Engineer: The target is a SpoIIAA-like protein from Comamonadaceae: MGFQVDINRFVDYMEVVVSGPSDIKSFVDLVHDIEEDSLSWADRKVLVDLRHVAGQLDATEQVFLGELVAQQLPHLEKVASVVPAEQITRNSEAAARTHGMQLRVFVSHDEAVSWLREGAAA

The starting nanobody is: QVQLVESGGGLVQAGGSLRLSCAASGSVSSLSVVGWYRQAPGKERELVAAINLGTGNTYYADSVKGRFTISRDNAKNTVYLQMNSLKPEDTAVYYCAAFDLERLRTYWGQGTQVTVSS

This is the structural model for those sequences.
Amino acid sequence: MGFQVDINRFVDYMEVVVSGPSDIKSFVDLVHDIEEDSLSWADRKVLVDLRHVAGQLDATEQVFLGELVAQQLPHLEKVASVVPAEQITRNSEAAARTHGMQLRVFVSHDEAVSWLREGAAA
Amino acid sequence: QVQLVESGGGLVQAGGSLRLSCAASGSVSSLSVVGWYRQAPGKERELVAAINLGTGNTYYADSVKGRFTISRDNAKNTVYLQMNSLKPEDTAVYYCAAFDLERLRTYWGQGTQVTVSS
Repeated sequence: MGFQVDINRFVDYMEVVVSGPSDIKSFVDLVHDIEEDSLSWADRKVLVDLRHVAGQLDATEQVFLGELVAQQLPHLEKVASVVPAEQITRNSEAAARTHGMQLRVFVSHDEAVSWLREGAAA
Repeated sequence: QVQLVESGGGLVQAGGSLRLSCAASGSVSSLSVVGWYRQAPGKERELVAAINLGTGNTYYADSVKGRFTISRDNAKNTVYLQMNSLKPEDTAVYYCAAFDLERLRTYWGQGTQVTVSS
């Protein structure tokens, strides 16, 4: 049982819309798929929309996943995740930042897009 | 098969210290991230500290930063949580959890009670 993934291209970021049941294997597979696909993407800013993913990883899995993202996706400039408000945590975000990865988690799609576009104004 | 056994809990006065141990046994070679969680009565279980056994990187909840230190002894397959400057709000059952990267699952200990009296 894996994720269903839809990729949408915008002028200044890529959007990865994810649905399906949450488990760590599906997230590991997703990171590997993004790693392979993103090598051909013109933009290095990515939004991962997780609002339709059912369930939540435990905090140790979230820490592991944040480190995995930083290790496997160092070519990406910014990664924003959007999650349901009741699921927001900072574990993956903190783990990725320890390795210098700009990963942030949002409950608002608009805020996530705004954050991805910061620095472009400069 | 991984077994996690917590020890070191107990009753302590506010301002005091405790050191928790999480000893891992069984097929432990693929354990990667070990975390200490706590659960107070009527509250959800929360991660308070974690360590990646491969990298040594550590992570702390804001409520315990500067007071708690997570560390490891890989030769003994044991992870420690040093808890200093304890407060009554640290009272909880503390659980060790370990993520196994080959089996892609988290193993949990049975917990150890920490009670901090005012």

Analyst: Every structure and binding outcome here comes from computation, not experiment.

Engineer: Numbering sequentially along each chain, what does F99Y in the binder's CDR3 do?

Analyst: Predicted binding is sharply reduced. F99 sits against the target's I24, E61 and F64, whereas the mutant has no reliable pose. The added hydroxyl may lack room or a polar partner in this largely hydrophobic spot.

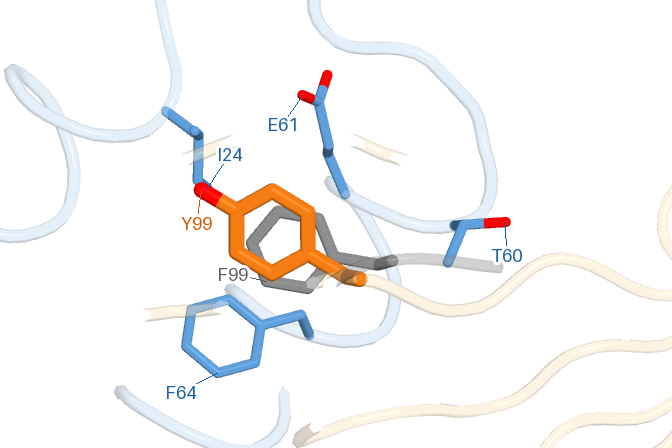
F99Y beside target I24, E61 and F64, with the old side chain gray, the new one orange and target residues blue. Dashes in these pictures mark polar contacts in a single prediction; some don't hold up in repeat predictions, and the text doesn't count them.

Engineer: What about T106D, also in CDR3?

Analyst: It is expected to hurt. T106 hydrogen-bonds to target D58, which would probably repel an aspartate. The binder adopts a different pose, with D106 against target W41 and A42 and bonded to the A42 backbone.

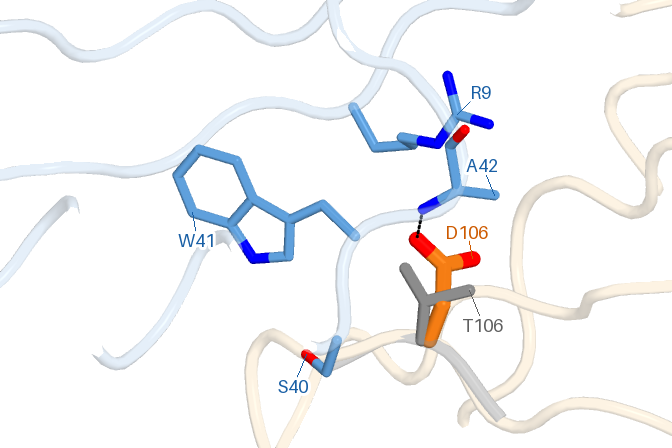
T106D near target W41 and A42, with the old binder laid onto the new pose.

Engineer: And V33L in CDR1?

Analyst: Predicted affinity is much lower. V33 nestles against T60, V63 and F64 on a target helix, and with leucine the binder cannot be placed confidently. Leucine branches farther from the backbone, a shape that may fit poorly here.

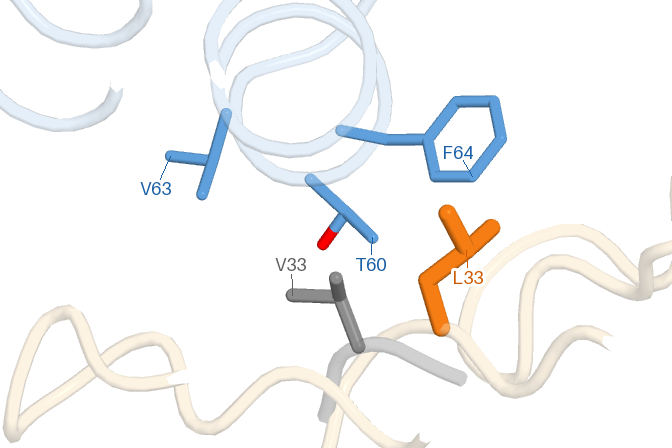
V33L beside target T60, V63 and F64.

Engineer: Suppose N52Q in CDR2 comes with A97Y, L101D and T106S in CDR3.

Analyst: That mutant is far inferior by the score, with no dependable pose. In the parent sequence, N52 and T106 hydrogen-bond to target E67 and D58 respectively, A97 grazes target T60, and L101 rests on target F64. Bulk at 97 or charge beside the aromatic ring could be responsible, but the edits cannot be separated.

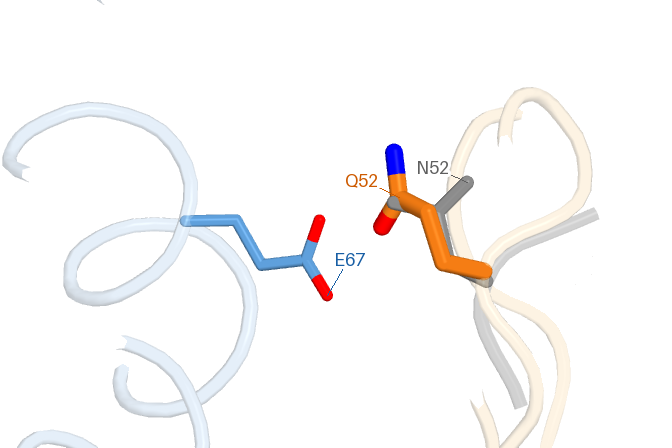
N52Q beside target E67.

Engineer: How does L104T in CDR3 fare?

Analyst: Predicted binding is essentially unchanged. Leucine touches target K25, while threonine touches I24 instead. Binder S32 gains contact with target F64, and binder T106 loses its packing against D58, so the changes may offset each other.

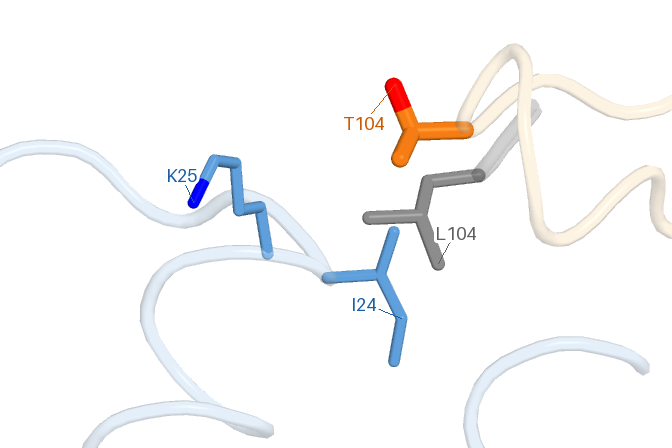
L104T beside target I24 and K25.

Engineer: And L104Q?

Analyst: It is about level by the score. Glutamine reaches target I24 as well as K25 and hydrogen-bonds to the K25 backbone. Binder S32 again meets target F64, while binder V33 loses target V63. Position 104 seems tolerant, and the starting design remains the parent sequence.

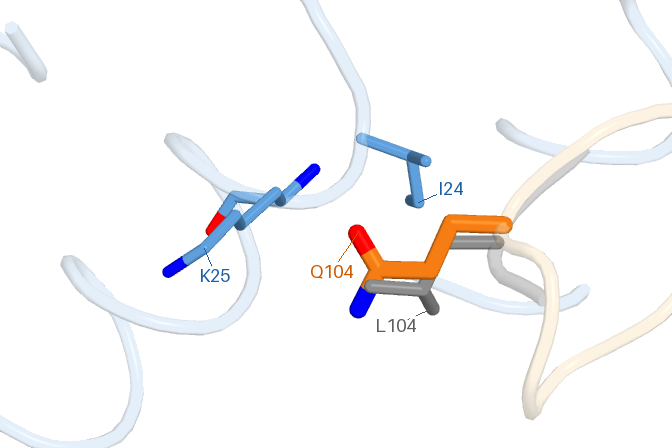
L104Q beside target I24 and K25.

Engineer: What does N57A in CDR2 do?

Analyst: Predicted binding is improved, and this becomes the parent sequence. N57 hydrogen-bonds to target E67 and H99, which alanine only brushes, but binder Y59 now bonds to H99. Tyrosine may be the better partner for that histidine, with a small neighbour giving it access.

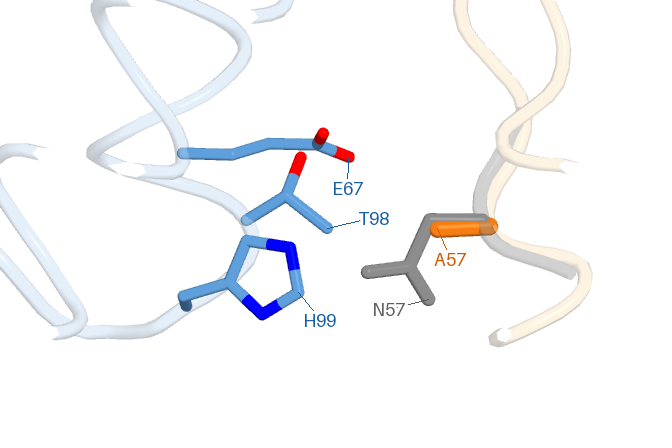
N57A beside target E67, T98 and H99.

Engineer: What about L101A in CDR3?

Analyst: Predicted affinity is higher, so L101A joins N57A in the parent sequence. Both leucine and alanine lie against target F64, so the contacts don't explain the gain.

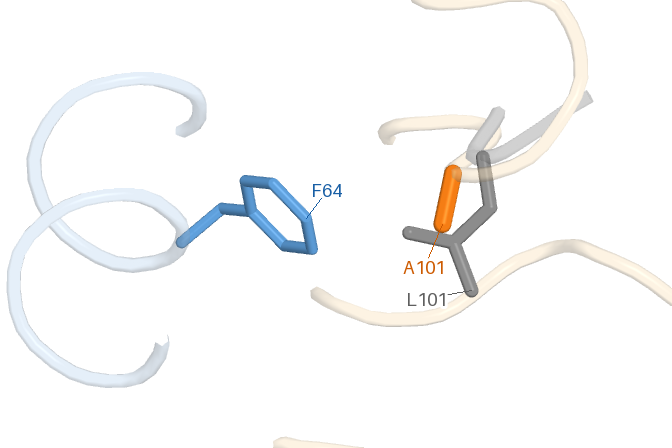
L101A beside target F64.

Engineer: Now take S32I and G35S in CDR1, Y59N in CDR2 and L104Y in CDR3.

Analyst: Together they leave predicted binding about the same. Y59 spans target V63, E67, A94, A95 and T98 and hydrogen-bonds to E67 and H99, whereas asparagine keeps only A95. Binder Y37 also loses its packing against target T60. In return, I32 meets target F64, S35 bonds to target T60, Y104 extends from target K25 to I24 and V28, and binder A50 settles against V63. Gains plausibly balance losses, and none of these edits is kept.

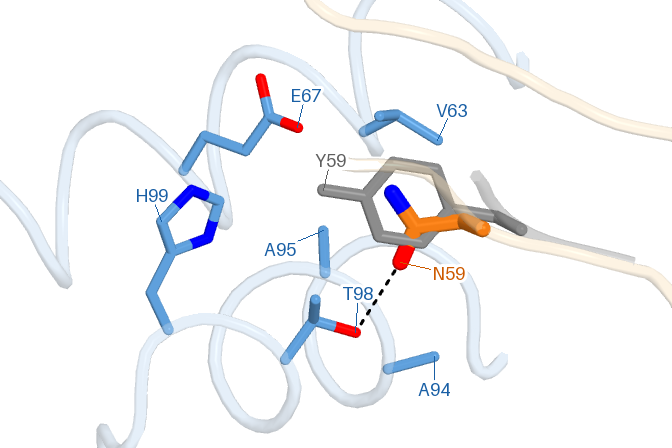
Y59N beside target V63, E67, A95 and H99.

Engineer: How about V33H, N52K, Y59I and F99Y, across all three CDRs?

Analyst: They are expected to hurt badly, and no trustworthy pose emerges. The edits replace two residues that contact target F64 and both that hydrogen-bond to target E67. F99Y alone is very damaging in the starting design and might suffice here.

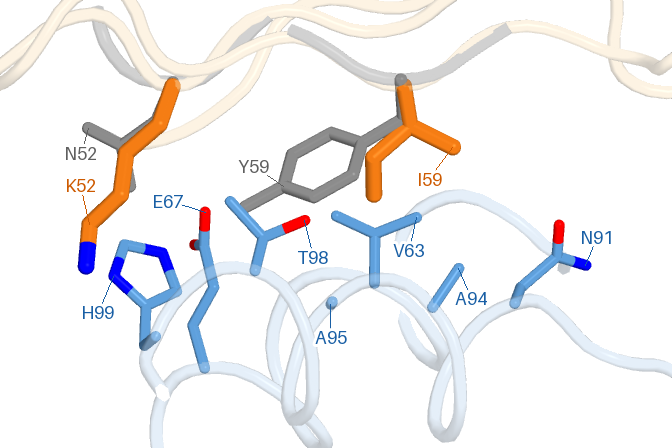
Y59I and N52K near target V63, E67 and H99, with the mutant laid onto the earlier design's pose.

Engineer: And A50W, N52Y, A57L and Y59S, all in CDR2?

Analyst: Predicted affinity is far lower. W50 presses on target V63 and A95, and L57 on target T98 and H99, where the alanines hardly reach. Y52 trades the hydrogen bond to target E67 for one to the V63 backbone, and S59 merely skims target A94. The added bulk apparently cannot replace Y59's network, though no edit is isolated.

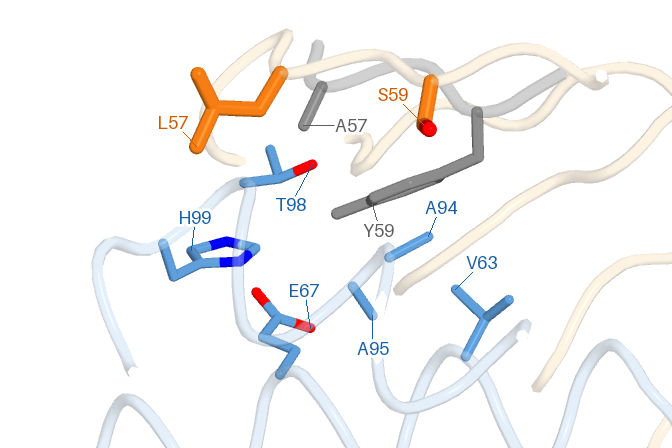
Y59S and A57L beside target E67, A94, T98 and H99.

Engineer: What does V33I in CDR1 give?

Analyst: No real change in predicted binding, so valine stays. Isoleucine touches the same target T60, V63 and F64. Unlike leucine, it shares valine's branching at the beta carbon, which suggests that shape matters here.

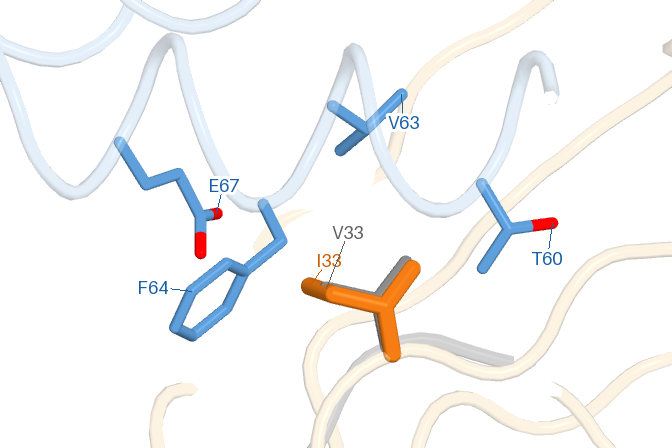
V33I beside target T60, V63 and F64.

Engineer: And A50I in CDR2?

Analyst: It is much inferior by the score. Alanine scarcely reaches target V63, while isoleucine contacts both that residue and target A59. However, binder Y59 loses its packing against target E67 and its bond to H99. The larger side chain probably nudges the tyrosine aside.

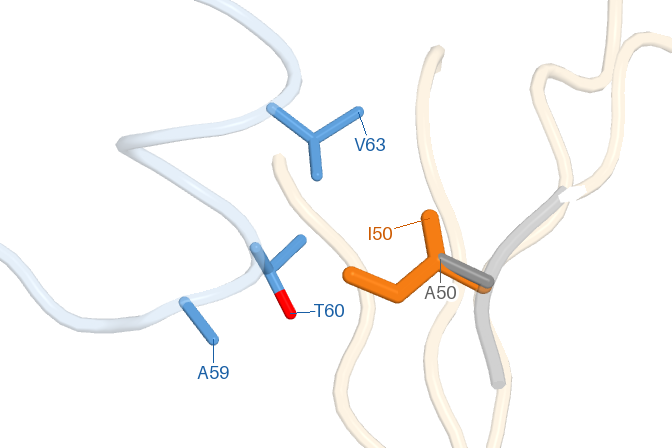
A50I beside target A59, T60 and V63.

Engineer: What of A57T and Y59H in CDR2, with A101S and T106I in CDR3?

Analyst: Predicted binding is greatly reduced, and the pose is uncertain. Isoleucine cannot reproduce T106's side-chain hydrogen bonding near target D58, and histidine may not bridge target E67 and H99 as Y59 does. No single edit can be blamed.

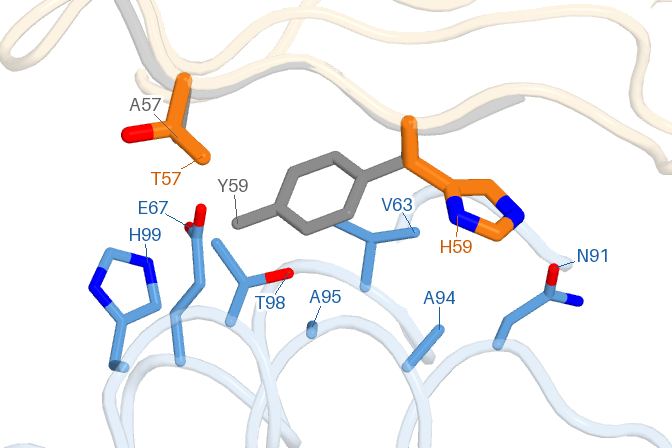
Y59H and A57T near target E67, T98 and H99, with the mutant laid onto the earlier design's pose.

Engineer: Consider S32L and V33I in CDR1, with L53I and T55S in CDR2.

Analyst: The set is expected to help, and all four enter the parent sequence. L32 leans on target F64, which serine only grazes, and I33 keeps valine's contacts. Binder positions 53 and 55 have no consistent target contact before or after, while binder T106 regains packing against D58. Since V33I alone is neutral, better coverage of F64 by L32 is a plausible cause, but it isn't isolated.

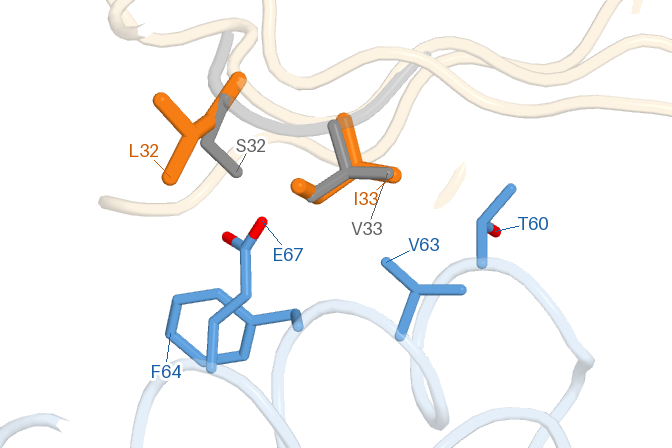
V33I and S32L beside target T60, V63 and F64.

Engineer: How does A101P in CDR3 compare?

Analyst: Predicted affinity is similar, so alanine stays. Proline sits against target F64, which A101 now only brushes. Binder L104 picks up target I24 while binder T106 loses packing against D58, apparently an even trade.

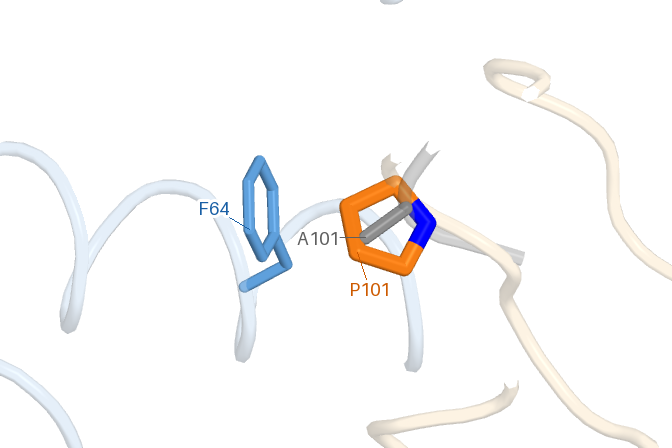
A101P beside target F64.

Engineer: And A97P, at the base of CDR3?

Analyst: Predicted binding is reduced. Proline makes fuller contact with target T60 than alanine does, but the binder's framework Y37 loses its hydrogen bonds and packing with T60. The new contact seems to displace more valuable ones.

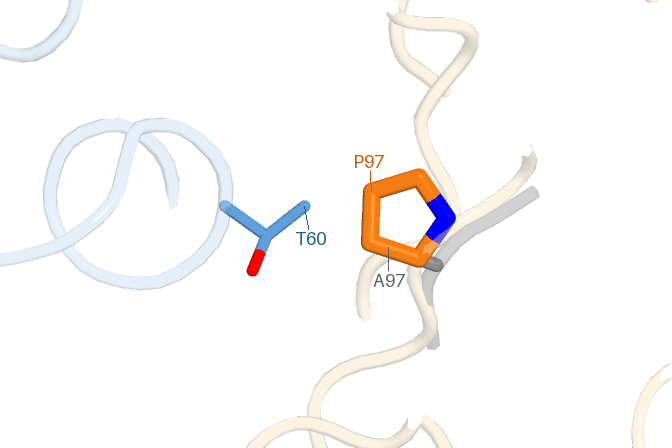
A97P beside target T60.

Engineer: What about L32I in CDR1?

Analyst: It roughly ties by the score, and leucine stays. Both side chains rest on target F64, suggesting that either hydrophobic shape serves.

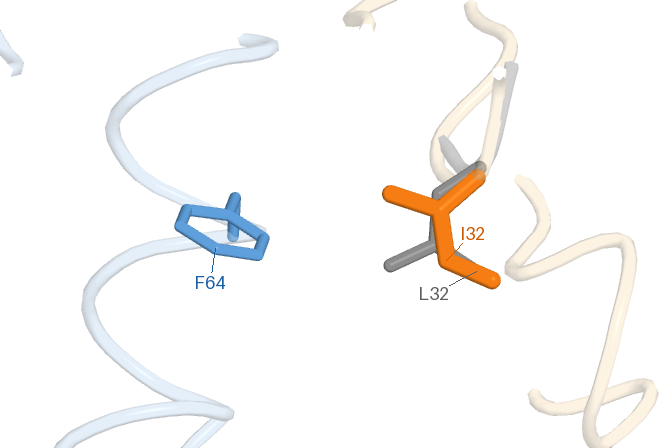
L32I beside target F64.

Engineer: Which design is best overall?

Analyst: The one carrying S32L, V33I, L53I, T55S, N57A and L101A. Its predicted binding is greatly improved over the start, and its interface is modelled with confidence: QVQLVESGGGLVQAGGSLRLSCAASGSVSSLLIVGWYRQAPGKERELVAAINIGSGATYYADSVKGRFTISRDNAKNTVYLQMNSLKPEDTAVYYCAAFDAERLRTYWGQGTQVTVSS

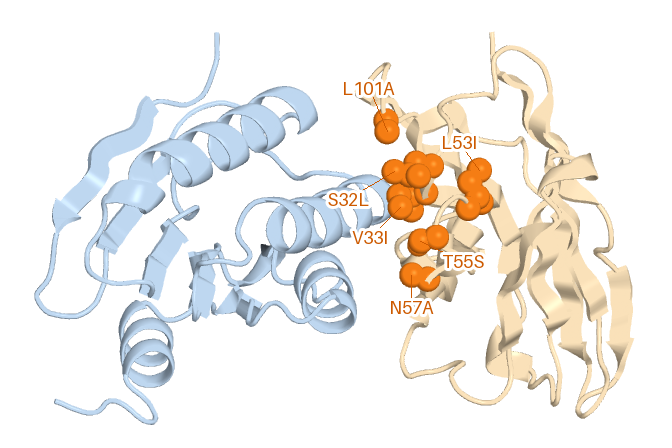
The final complex, with the target pale blue, the binder pale orange and side chains that differ from the start as orange spheres.

Engineer: So what does this target want from a binder?

Analyst: The predictions favor closely fitted hydrophobic side chains around target T60, V63 and F64. On the binder, that means phenylalanine at 99, beta-branched valine or isoleucine at 33, and probably leucine or isoleucine at 32. Framework L47 adds packing against target A59.

Hydrogen bonds flank that patch: binder Y37 to target A59 and T60, binder T106 to target D58, binder N52 to target E67, and binder Y59 to target E67 and H99. Alanine is favored at binder positions 50, 57 and 97, apparently leaving the two tyrosines room. Position 101 takes alanine or proline, and 104 tolerates polar replacements.

The predictions disfavor tyrosine at 99, leucine at 33, a negative charge facing target D58, and side chains at 50 or 97 that gain contact at the expense of binder Y59 or Y37.